# A nanobody against a bacterial addiction module antitoxin

The surface this nanobody covers on its target, a bacterial addiction module antitoxin, spans a strand, helical segments and a connecting loop. Leucines and phenylalanines give it a hydrophobic character, with polar and charged side chains alongside them.

Target sequence: MANYKLVFRQSVAKDFRPIPNKDVTRILQRIEELQENPRPVGSEKLSGQERYRVRQGVYRIIYEVADELLIVTVVKVGHRKQVYKRS

Starting nanobody: QVQLVESGGGLVQAGGSLRLSCAASGFTFDDYSMGWYRQAPGKQRELVAAIILWVREMYGDSVKGRFTISRGNAKNTVYLQMNSLSVEDTAVYYCARAYPGRYTVDSASDMDYWGQGTQVTVSS

This is the structural model for those sequences.
């Protein structure tokens, strides 16, 4: 049973644009899992403001967790070298 | 009390176009991914197109480049523009809503509610 609501930042649509359909599906599956557990094995906290990273193949998913609101916000998706250039 | 009502189907000549609409009610439309599926006689339902919230549009291989999915959130309506139709596109077309929190929308099992369907018939 999902405990968190997922929200996507508007810029994420652009992040998905160059990604092949197979990889988008896998990334979305990984993102779906955050609803049950926003800090799974392999997640990494990036800052003191509850911002996290999980990996899916060569891609990184950057998200924020608001436990009081039960919201996970997907902030950015992209290749490892590209994903950190935008705050 | 979820309702999905398809319209816009009918008979069309090969090479022609149709636009399907699906009016949605009984739920917070903006929070759900939506899809169009079709079923020809003797076949399983197959994905035609899906729109994952406002984030990504996905298409079945046989319709890519010819069909376009879109949504009008202010009107609680999802659309399917079908161009360059051929006899192989003849099927009942169904509007579908994904389960809450489901963003993988490439299988009929990802969908929790279905419309009654609208027949599209393409004649040669």
């Amino acid at each position: 049973m999902a405990n968190y609501k997922l929200v996507f930042r508007q810029s994420v649509a652009k992040d998905f644009r160059p990604i092949p359909n197979k990889d988008v599906t896998r990334i979305l599956q990984r993102i779906e899992e955050l609803q049950e557990n926003p800090r799974p094995v392999g997640s990494e906290k990036l800052s003191g403001q509850e911002r996290y990273r999980v990996r899916q193949g060569v891609y990184r998913i950057i998200y924020e967790v608001a436990d009081e609101l039960l919201i996970v916000t997907v902030v950015k998706v992209g290749h490892r070298k590209q994903v950190y250039k935008r705050s | 009390q979820v309702q999905l009502v398809e319209s816009g189907g009918g008979l069309v000549q090969a090479g022609g176009s149709l636009r399907l609409s699906c009016a949605a009610s009984g739920f917070t439309f903006d929070d759900y991914s939506m899809g169009w599926y079709r079923q020809a006689p003797g076949k399983q339902r197959e994905l035609v197109a899906a729109i994952i919230l406002w984030v990504r549009e996905m298409y079945g291989d046989s319709v890519k480049g010819r069909f376009t999915i879109s949504r009008g959130n202010a009107k609680n309506t999802v659309y399917l523009q079908m161009n360059s139709l051929s006899v192989e596109d003849t099927a009942v077309y169904y509007c579908a809503r994904a389960y809450p929190g489901r963003y993988t929308v490439d299988s009929a099992s990802d969908m929790d509610y279905w419309g009654q369907g609208t027949q599209v018939t393409v004649s040669s």

Every structure and every effect on binding described here is computed by a predictive model, not measured. Residues are numbered sequentially along each chain, not by an antibody scheme.

At the start, the binder's CDR2 loop lies against target Phe8, Phe16 and Asn21, while CDR3 meets the helix carrying target Leu28 and Glu32. Each mutant carries substitutions in the binder and is compared with the baseline, the best design up to that point.

## Where CDR3 and CDR2 meet the target

What does Thr104His do in CDR3?

Prediction: The mutant scores far above the starting design and becomes the baseline. Threonine rests against target Leu28 and Gln29 and hydrogen-bonds to Glu32 through both backbone and side chain. Histidine keeps all of this, adds packing against target Thr25 and Glu32, and hydrogen-bonds to Gln29. Its polar ring seems well matched to a helix face that is partly greasy and partly polar.

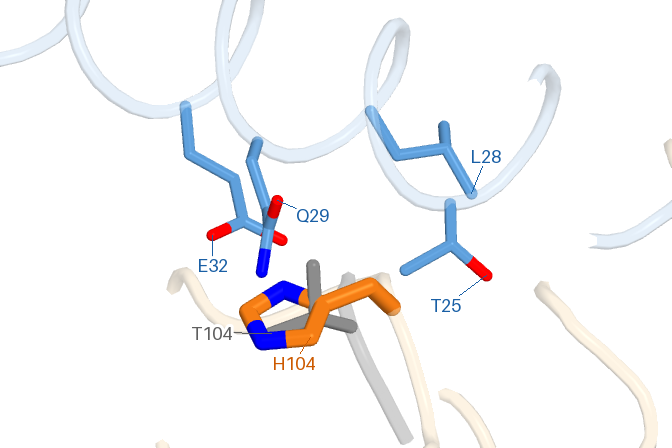
Thr104His beside target Thr25, Leu28, Gln29 and Glu32, with the old side chain gray, the new one orange and target residues blue. Throughout, dashed lines are the polar contacts of just the one model drawn; only those that persist from model to model count as bonds in the text.

How does Trp54Asp fare in CDR2?

Prediction: It scores above the baseline and is carried forward. Tryptophan covers target Phe8, Arg9, Gln10 and Ala13, whereas aspartate only grazes Ala13. Binder Met58 gains contact with target Val24. Shedding bulk may let the loop settle better, though the contacts do not clearly explain the gain.

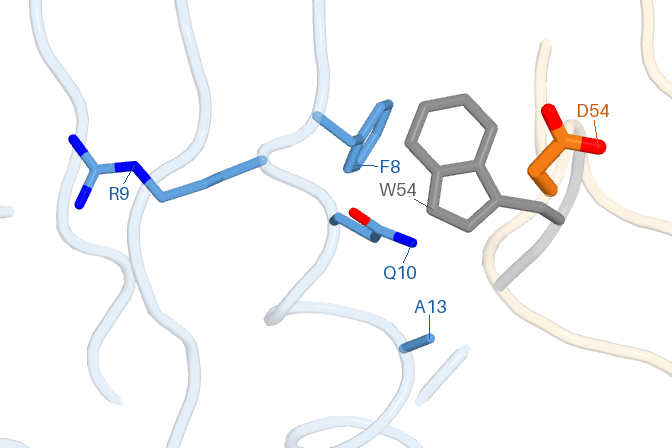
Trp54Asp with target Phe8, Arg9, Gln10 and Ala13.

What happens when Leu53Trp is paired with His104Tyr?

Prediction: The pair scores far below the baseline. Leucine normally touches target Phe8, and histidine spans the helix, but the mutant has no reliable modelled placement. Either larger ring might crowd the interface, and their effects cannot be separated here.

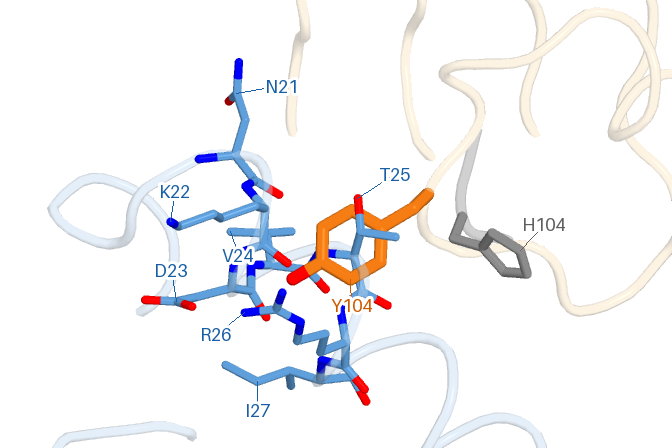
His104Tyr, laid onto the baseline pose, with target residues Asn21 through Ile27.

Where do Val55Phe and Tyr59Gln together leave the design?

Prediction: This mutant scores about level with the baseline, so neither substitution is kept. Phenylalanine retains valine's contacts with target Ala13 and Phe16 and adds Phe8, while glutamine gives up a faint contact with target Asn21. Binder Tyr103 trades packing against target Glu32 for Phe8. The gains and losses may cancel.

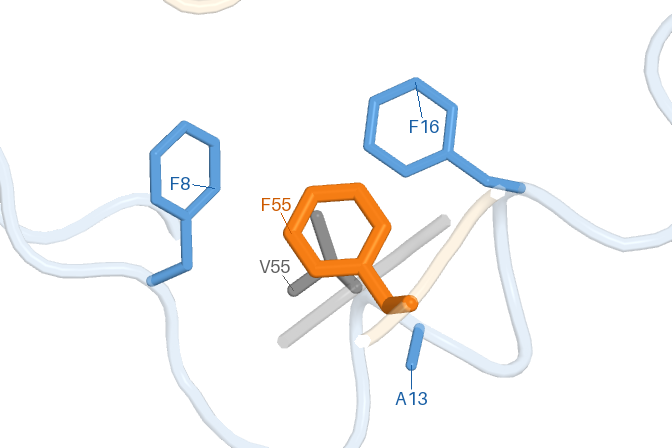
Val55Phe with target Phe8, Ala13 and Phe16.

## CDR3 along the target helix

What is the effect of Tyr103Phe with His104Thr?

Prediction: Together they score below the baseline. Phenylalanine keeps tyrosine's contacts with target Leu6 and Glu32 and adds Leu28 and Gln35. Threonine loses histidine's packing against target Thr25 and Glu32 and its hydrogen bond to Gln29. That loss is a plausible cause, although both positions change at once.

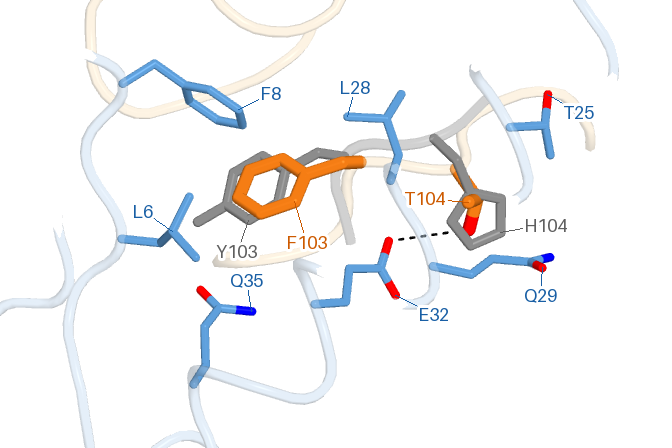
Tyr103Phe and His104Thr with target Leu6, Phe8, Thr25, Leu28, Gln29, Glu32 and Gln35.

How does Met58Tyr combined with His104Ser compare?

Prediction: The combination scores far below the baseline. Serine keeps no consistent hold on the helix that histidine covers, and tyrosine touches target Asn21 without reaching Val24 as methionine does. Contacts shift elsewhere too: target Leu28 loses binder Ile52 and meets binder Val55 and Tyr103. This suggests that the nanobody sits differently.

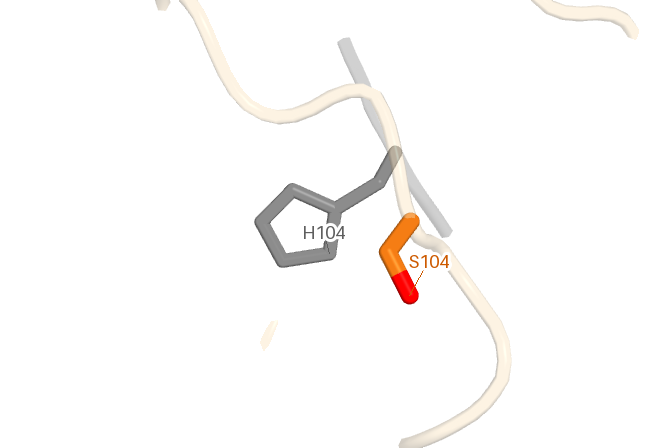
His104Ser, with the baseline binder laid onto the new pose and no target residue near enough to draw.

What follows from Tyr103Val?

Prediction: Valine scores below the baseline. It preserves the contacts with target Leu6 and Glu32 and adds Leu28, and binder Arg102 gains a salt bridge to Glu32. However, binder His104 loses its Leu28 contact and its side-chain hydrogen bond to Glu32. The cost may therefore come through a disturbed neighbour.

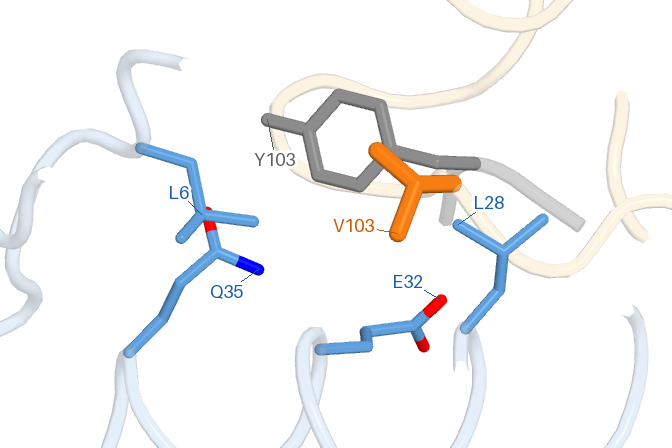
Tyr103Val with target Leu6, Leu28, Glu32 and Gln35.

How does His104Tyr behave alone?

Prediction: It scores far below the baseline. Tyrosine still lies against target Thr25 and Leu28 and keeps the backbone bond to Glu32, but both the packing and the side-chain hydrogen bonds with Gln29 and Glu32 disappear. A ring alone seems insufficient, perhaps because tyrosine holds its polar group too far out.

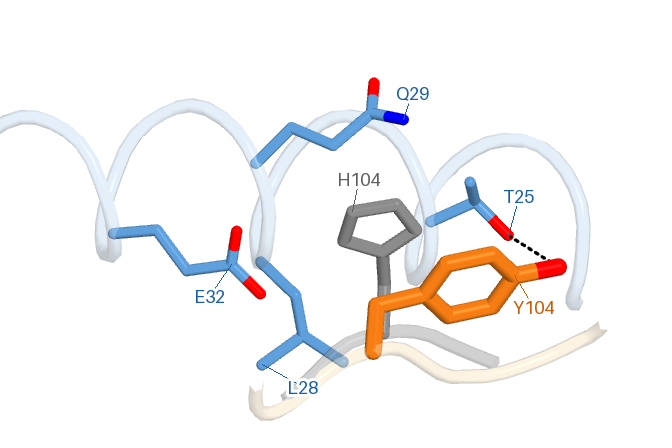
His104Tyr with target Thr25, Leu28, Gln29 and Glu32.

What do Asp31Pro in CDR1 and Tyr103Lys do together?

Prediction: The double mutant scores far below the baseline, and its position on the target is uncertain. Beforehand, aspartate brushes target Lys5 and tyrosine rests against Leu6 and Glu32. Proline could distort CDR1, or lysine's charge could be unwelcome beside target Leu6, but neither effect is isolated.

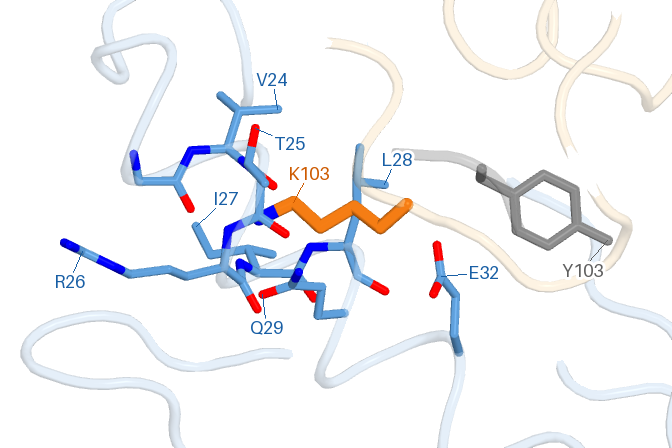
Tyr103Lys, laid onto the baseline pose, with target Asp23 through Gln29 and Glu32.

What about His104Thr by itself?

Prediction: Restoring threonine scores far below the baseline. It touches target Thr25, Leu28 and Gln29 and retains the backbone bond to Glu32, but lacks histidine's side-chain hydrogen bonds and its packing against Glu32. This supports the idea that histidine's value lies in reaching the helix's polar groups.

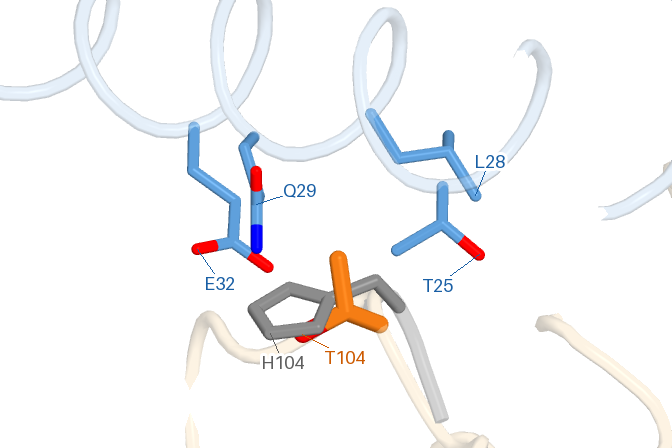
His104Thr with target Thr25, Leu28, Gln29 and Glu32.

## The arginines of CDR2 and CDR3

How does the design respond to Arg56Val?

Prediction: The mutant scores below the baseline. Arginine hydrogen-bonds to the backbone of target Phe16 and Ile19 and to Asn21, and leans on Val24. Valine replaces this network with hydrophobic contacts to target Phe8 and Phe16, while binder Val55 loses Phe16. A new backbone bond from binder Tyr59 to target Asn21 apparently cannot make up for arginine's long reach and hydrogen-bond donors.

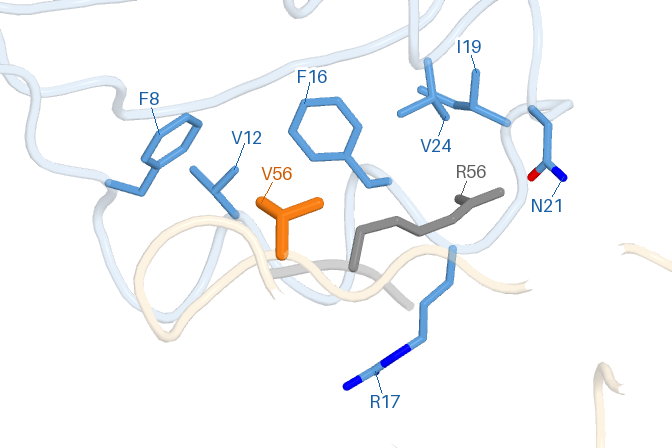
Arg56Val with target Phe8, Val12, Phe16, Arg17, Ile19, Asn21 and Val24.

What does Arg102Leu do?

Prediction: Leucine scores far below the baseline and yields no dependable pose. Arginine only skims target Glu32, so direct contacts do not explain the size of the drop. Its charge may complement that glutamate, or it may help shape CDR3.

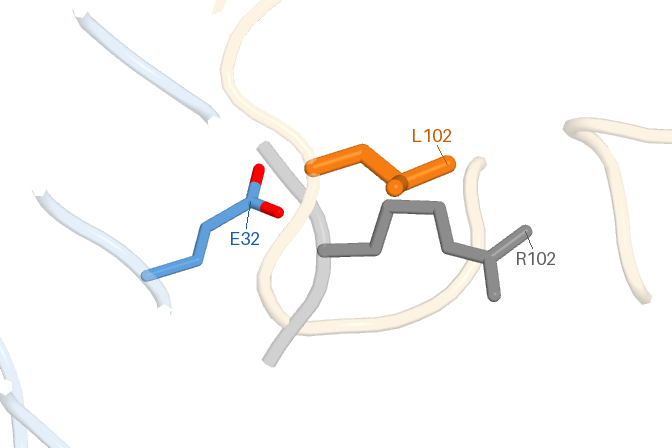
Arg102Leu, laid onto the baseline pose, with target Glu32.

## The hydrophobic patch and its borders

What comes of combining Val55Ile and Tyr103Phe?

Prediction: This pair scores above the baseline, and both substitutions join Asp54 and His104 in the new baseline. Isoleucine adds target Phe8 to valine's contacts with Ala13 and Phe16. Phenylalanine keeps target Leu6 and the backbone bond to Glu32, though it no longer packs against that glutamate. Both changes increase hydrophobicity, which plausibly suits this patch, but neither can take the credit alone.

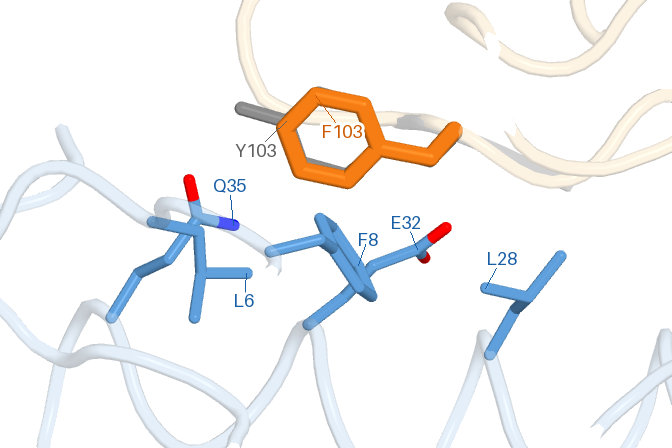
Tyr103Phe with target Leu6, Phe8, Leu28, Glu32 and Gln35.

How do Met58Leu and His104Thr fare together?

Prediction: They score far below the baseline. Leucine loses target Val24 and scarcely reaches Asn21. Threonine retains the hydrogen bonds to target Glu32, but its packing shrinks to Gln29. Binder Phe103 gains contacts while binder Ile55 and Arg56 each lose some, so the damage may be spread over both loops.

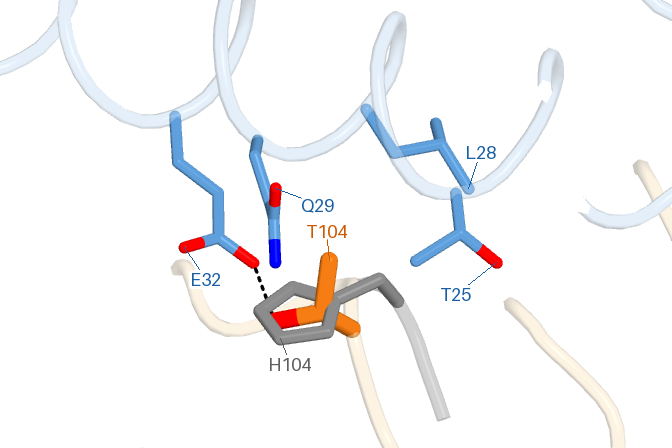
His104Thr with target Thr25, Leu28, Gln29 and Glu32.

What is the result of Leu53Gly?

Prediction: With glycine, the design scores far below the baseline. Leucine's contact with target Phe8 vanishes, and binder His104 loses target Leu28, although binder Phe103 picks up Phe8. Removing the side chain probably costs hydrophobic burial and may also loosen CDR2.

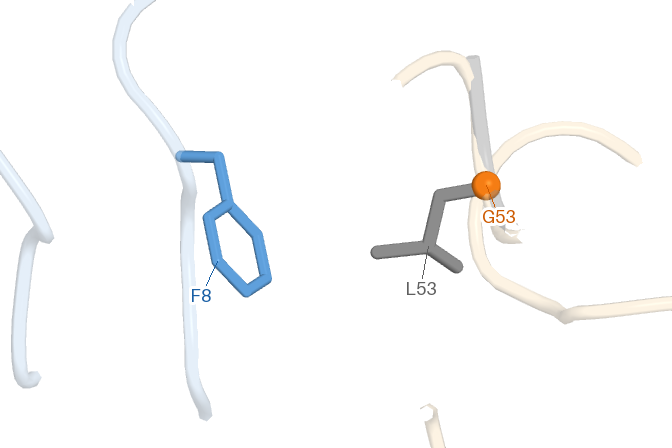
Leu53Gly with target Phe8.

Where does Ile55Leu with Phe103Tyr land?

Prediction: It scores far below the baseline, with no trustworthy pose from which to read new contacts. In the baseline, isoleucine meets target Phe8, Ala13 and Phe16, and phenylalanine meets Leu6. Earlier baselines tolerate binder Tyr103, so leucine's different branching is a suspect, but it is not tested alone.

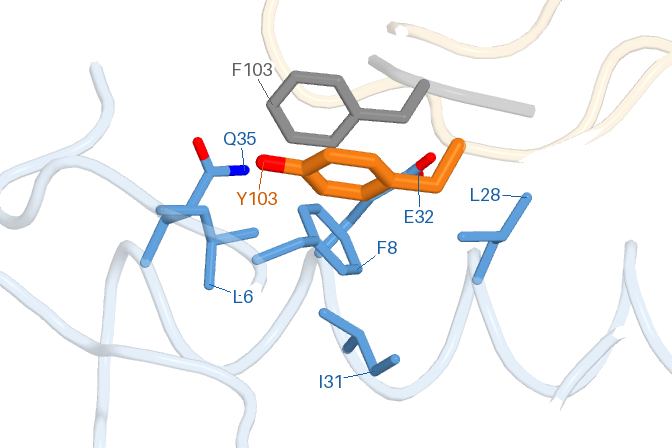
Phe103Tyr, laid onto the baseline pose, with target Leu6, Phe8, Leu28, Ile31, Glu32 and Gln35.

What happens with Gly101Tyr?

Prediction: The mutant scores far below the baseline. Tyrosine keeps glycine's backbone bond to target Gln35 and adds packing against Ala2 and Gln35, while binder Met58 loses target Val24. These contacts hardly account for so large a fall. CDR3 may need a backbone shape that glycine adopts more easily.

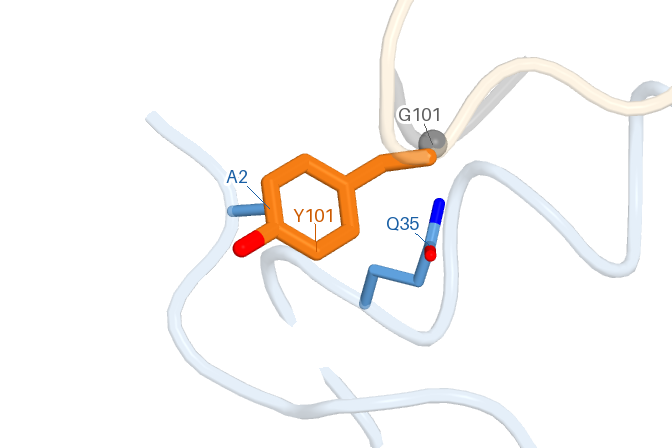
Gly101Tyr with target Ala2 and Gln35.

How does Phe103Ile compare?

Prediction: Isoleucine scores below the baseline. It touches target Phe8, Leu28, Ile31 and Glu32, but surrenders phenylalanine's contact with Leu6 and the backbone bond to Glu32. Taken with the valine mutant, this suggests that a flat ring fits here better than a side chain branched close to the backbone.

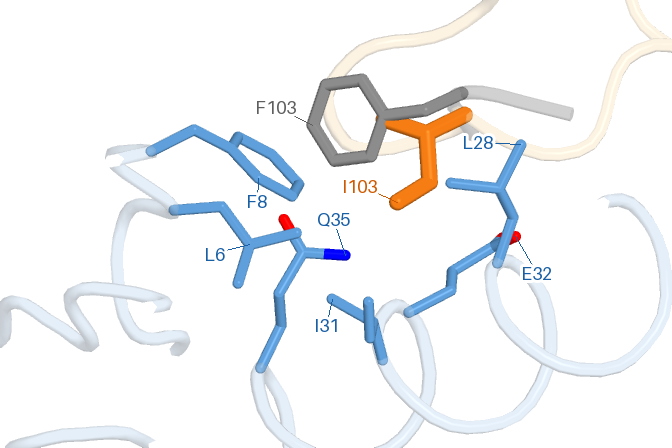
Phe103Ile with target Leu6, Phe8, Leu28, Ile31, Glu32 and Gln35.

What does Met58Val change?

Prediction: This substitution scores below the baseline. Methionine lies against target Asn21 and Val24, whereas valine makes only glancing contact with Asn21. Tyrosine and leucine also miss Val24 in their double mutants, so a long, flexible, unbranched chain seems best able to reach it.

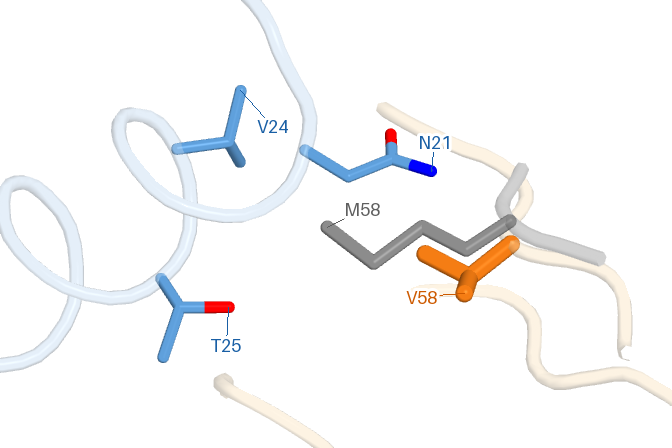
Met58Val with target Asn21, Val24 and Thr25.

## The whole interface

The best design overall carries Trp54Asp, Val55Ile, Tyr103Phe and Thr104His. It scores far above the starting nanobody, and its interface is predicted with confidence.

Final nanobody: QVQLVESGGGLVQAGGSLRLSCAASGFTFDDYSMGWYRQAPGKQRELVAAIILDIREMYGDSVKGRFTISRGNAKNTVYLQMNSLSVEDTAVYYCARAYPGRFHVDSASDMDYWGQGTQVTVSS

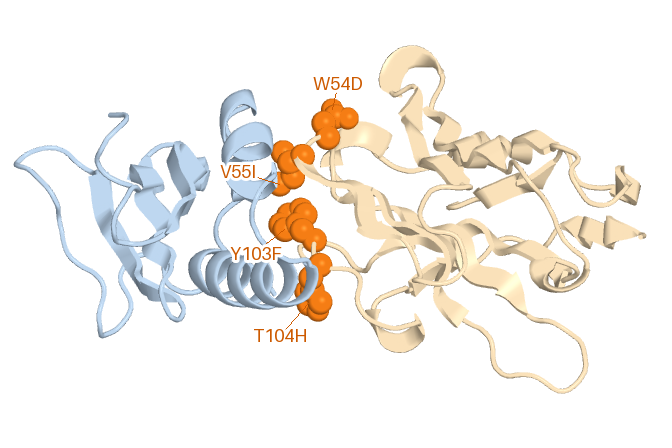
The whole final complex, with the target pale blue, the binder pale orange and the side chains that differ from the start as orange spheres.

Along the target helix, the predictions favor histidine at binder position 104, where it combines broad packing with hydrogen bonding to target Glu32. They favor an aromatic residue at 103, lying against target Leu6 while its backbone bonds to Glu32. Binder Gly101 and Arg102 are preferred to the replacements tried, despite their modest contacts.

In CDR2, the predictions favor leucine at 53 against target Phe8, and isoleucine at 55, tested alongside binder Phe103, across target Phe8, Ala13 and Phe16. Binder Arg56 supplies hydrogen bonds to the target backbone and Asn21, and binder Met58 reaches target Val24. At 54, a small aspartate is preferred to tryptophan.

For predicted binding, the choices to avoid are threonine or tyrosine at 104, valine or isoleucine at 103, leucine at 102, a bulky ring at 101, and shortened side chains at 53, 56 or 58. Extra contacts alone are a poor guide on this target: the predictions favor side chains that fit the hydrophobic patch while preserving the hydrogen bonds around it.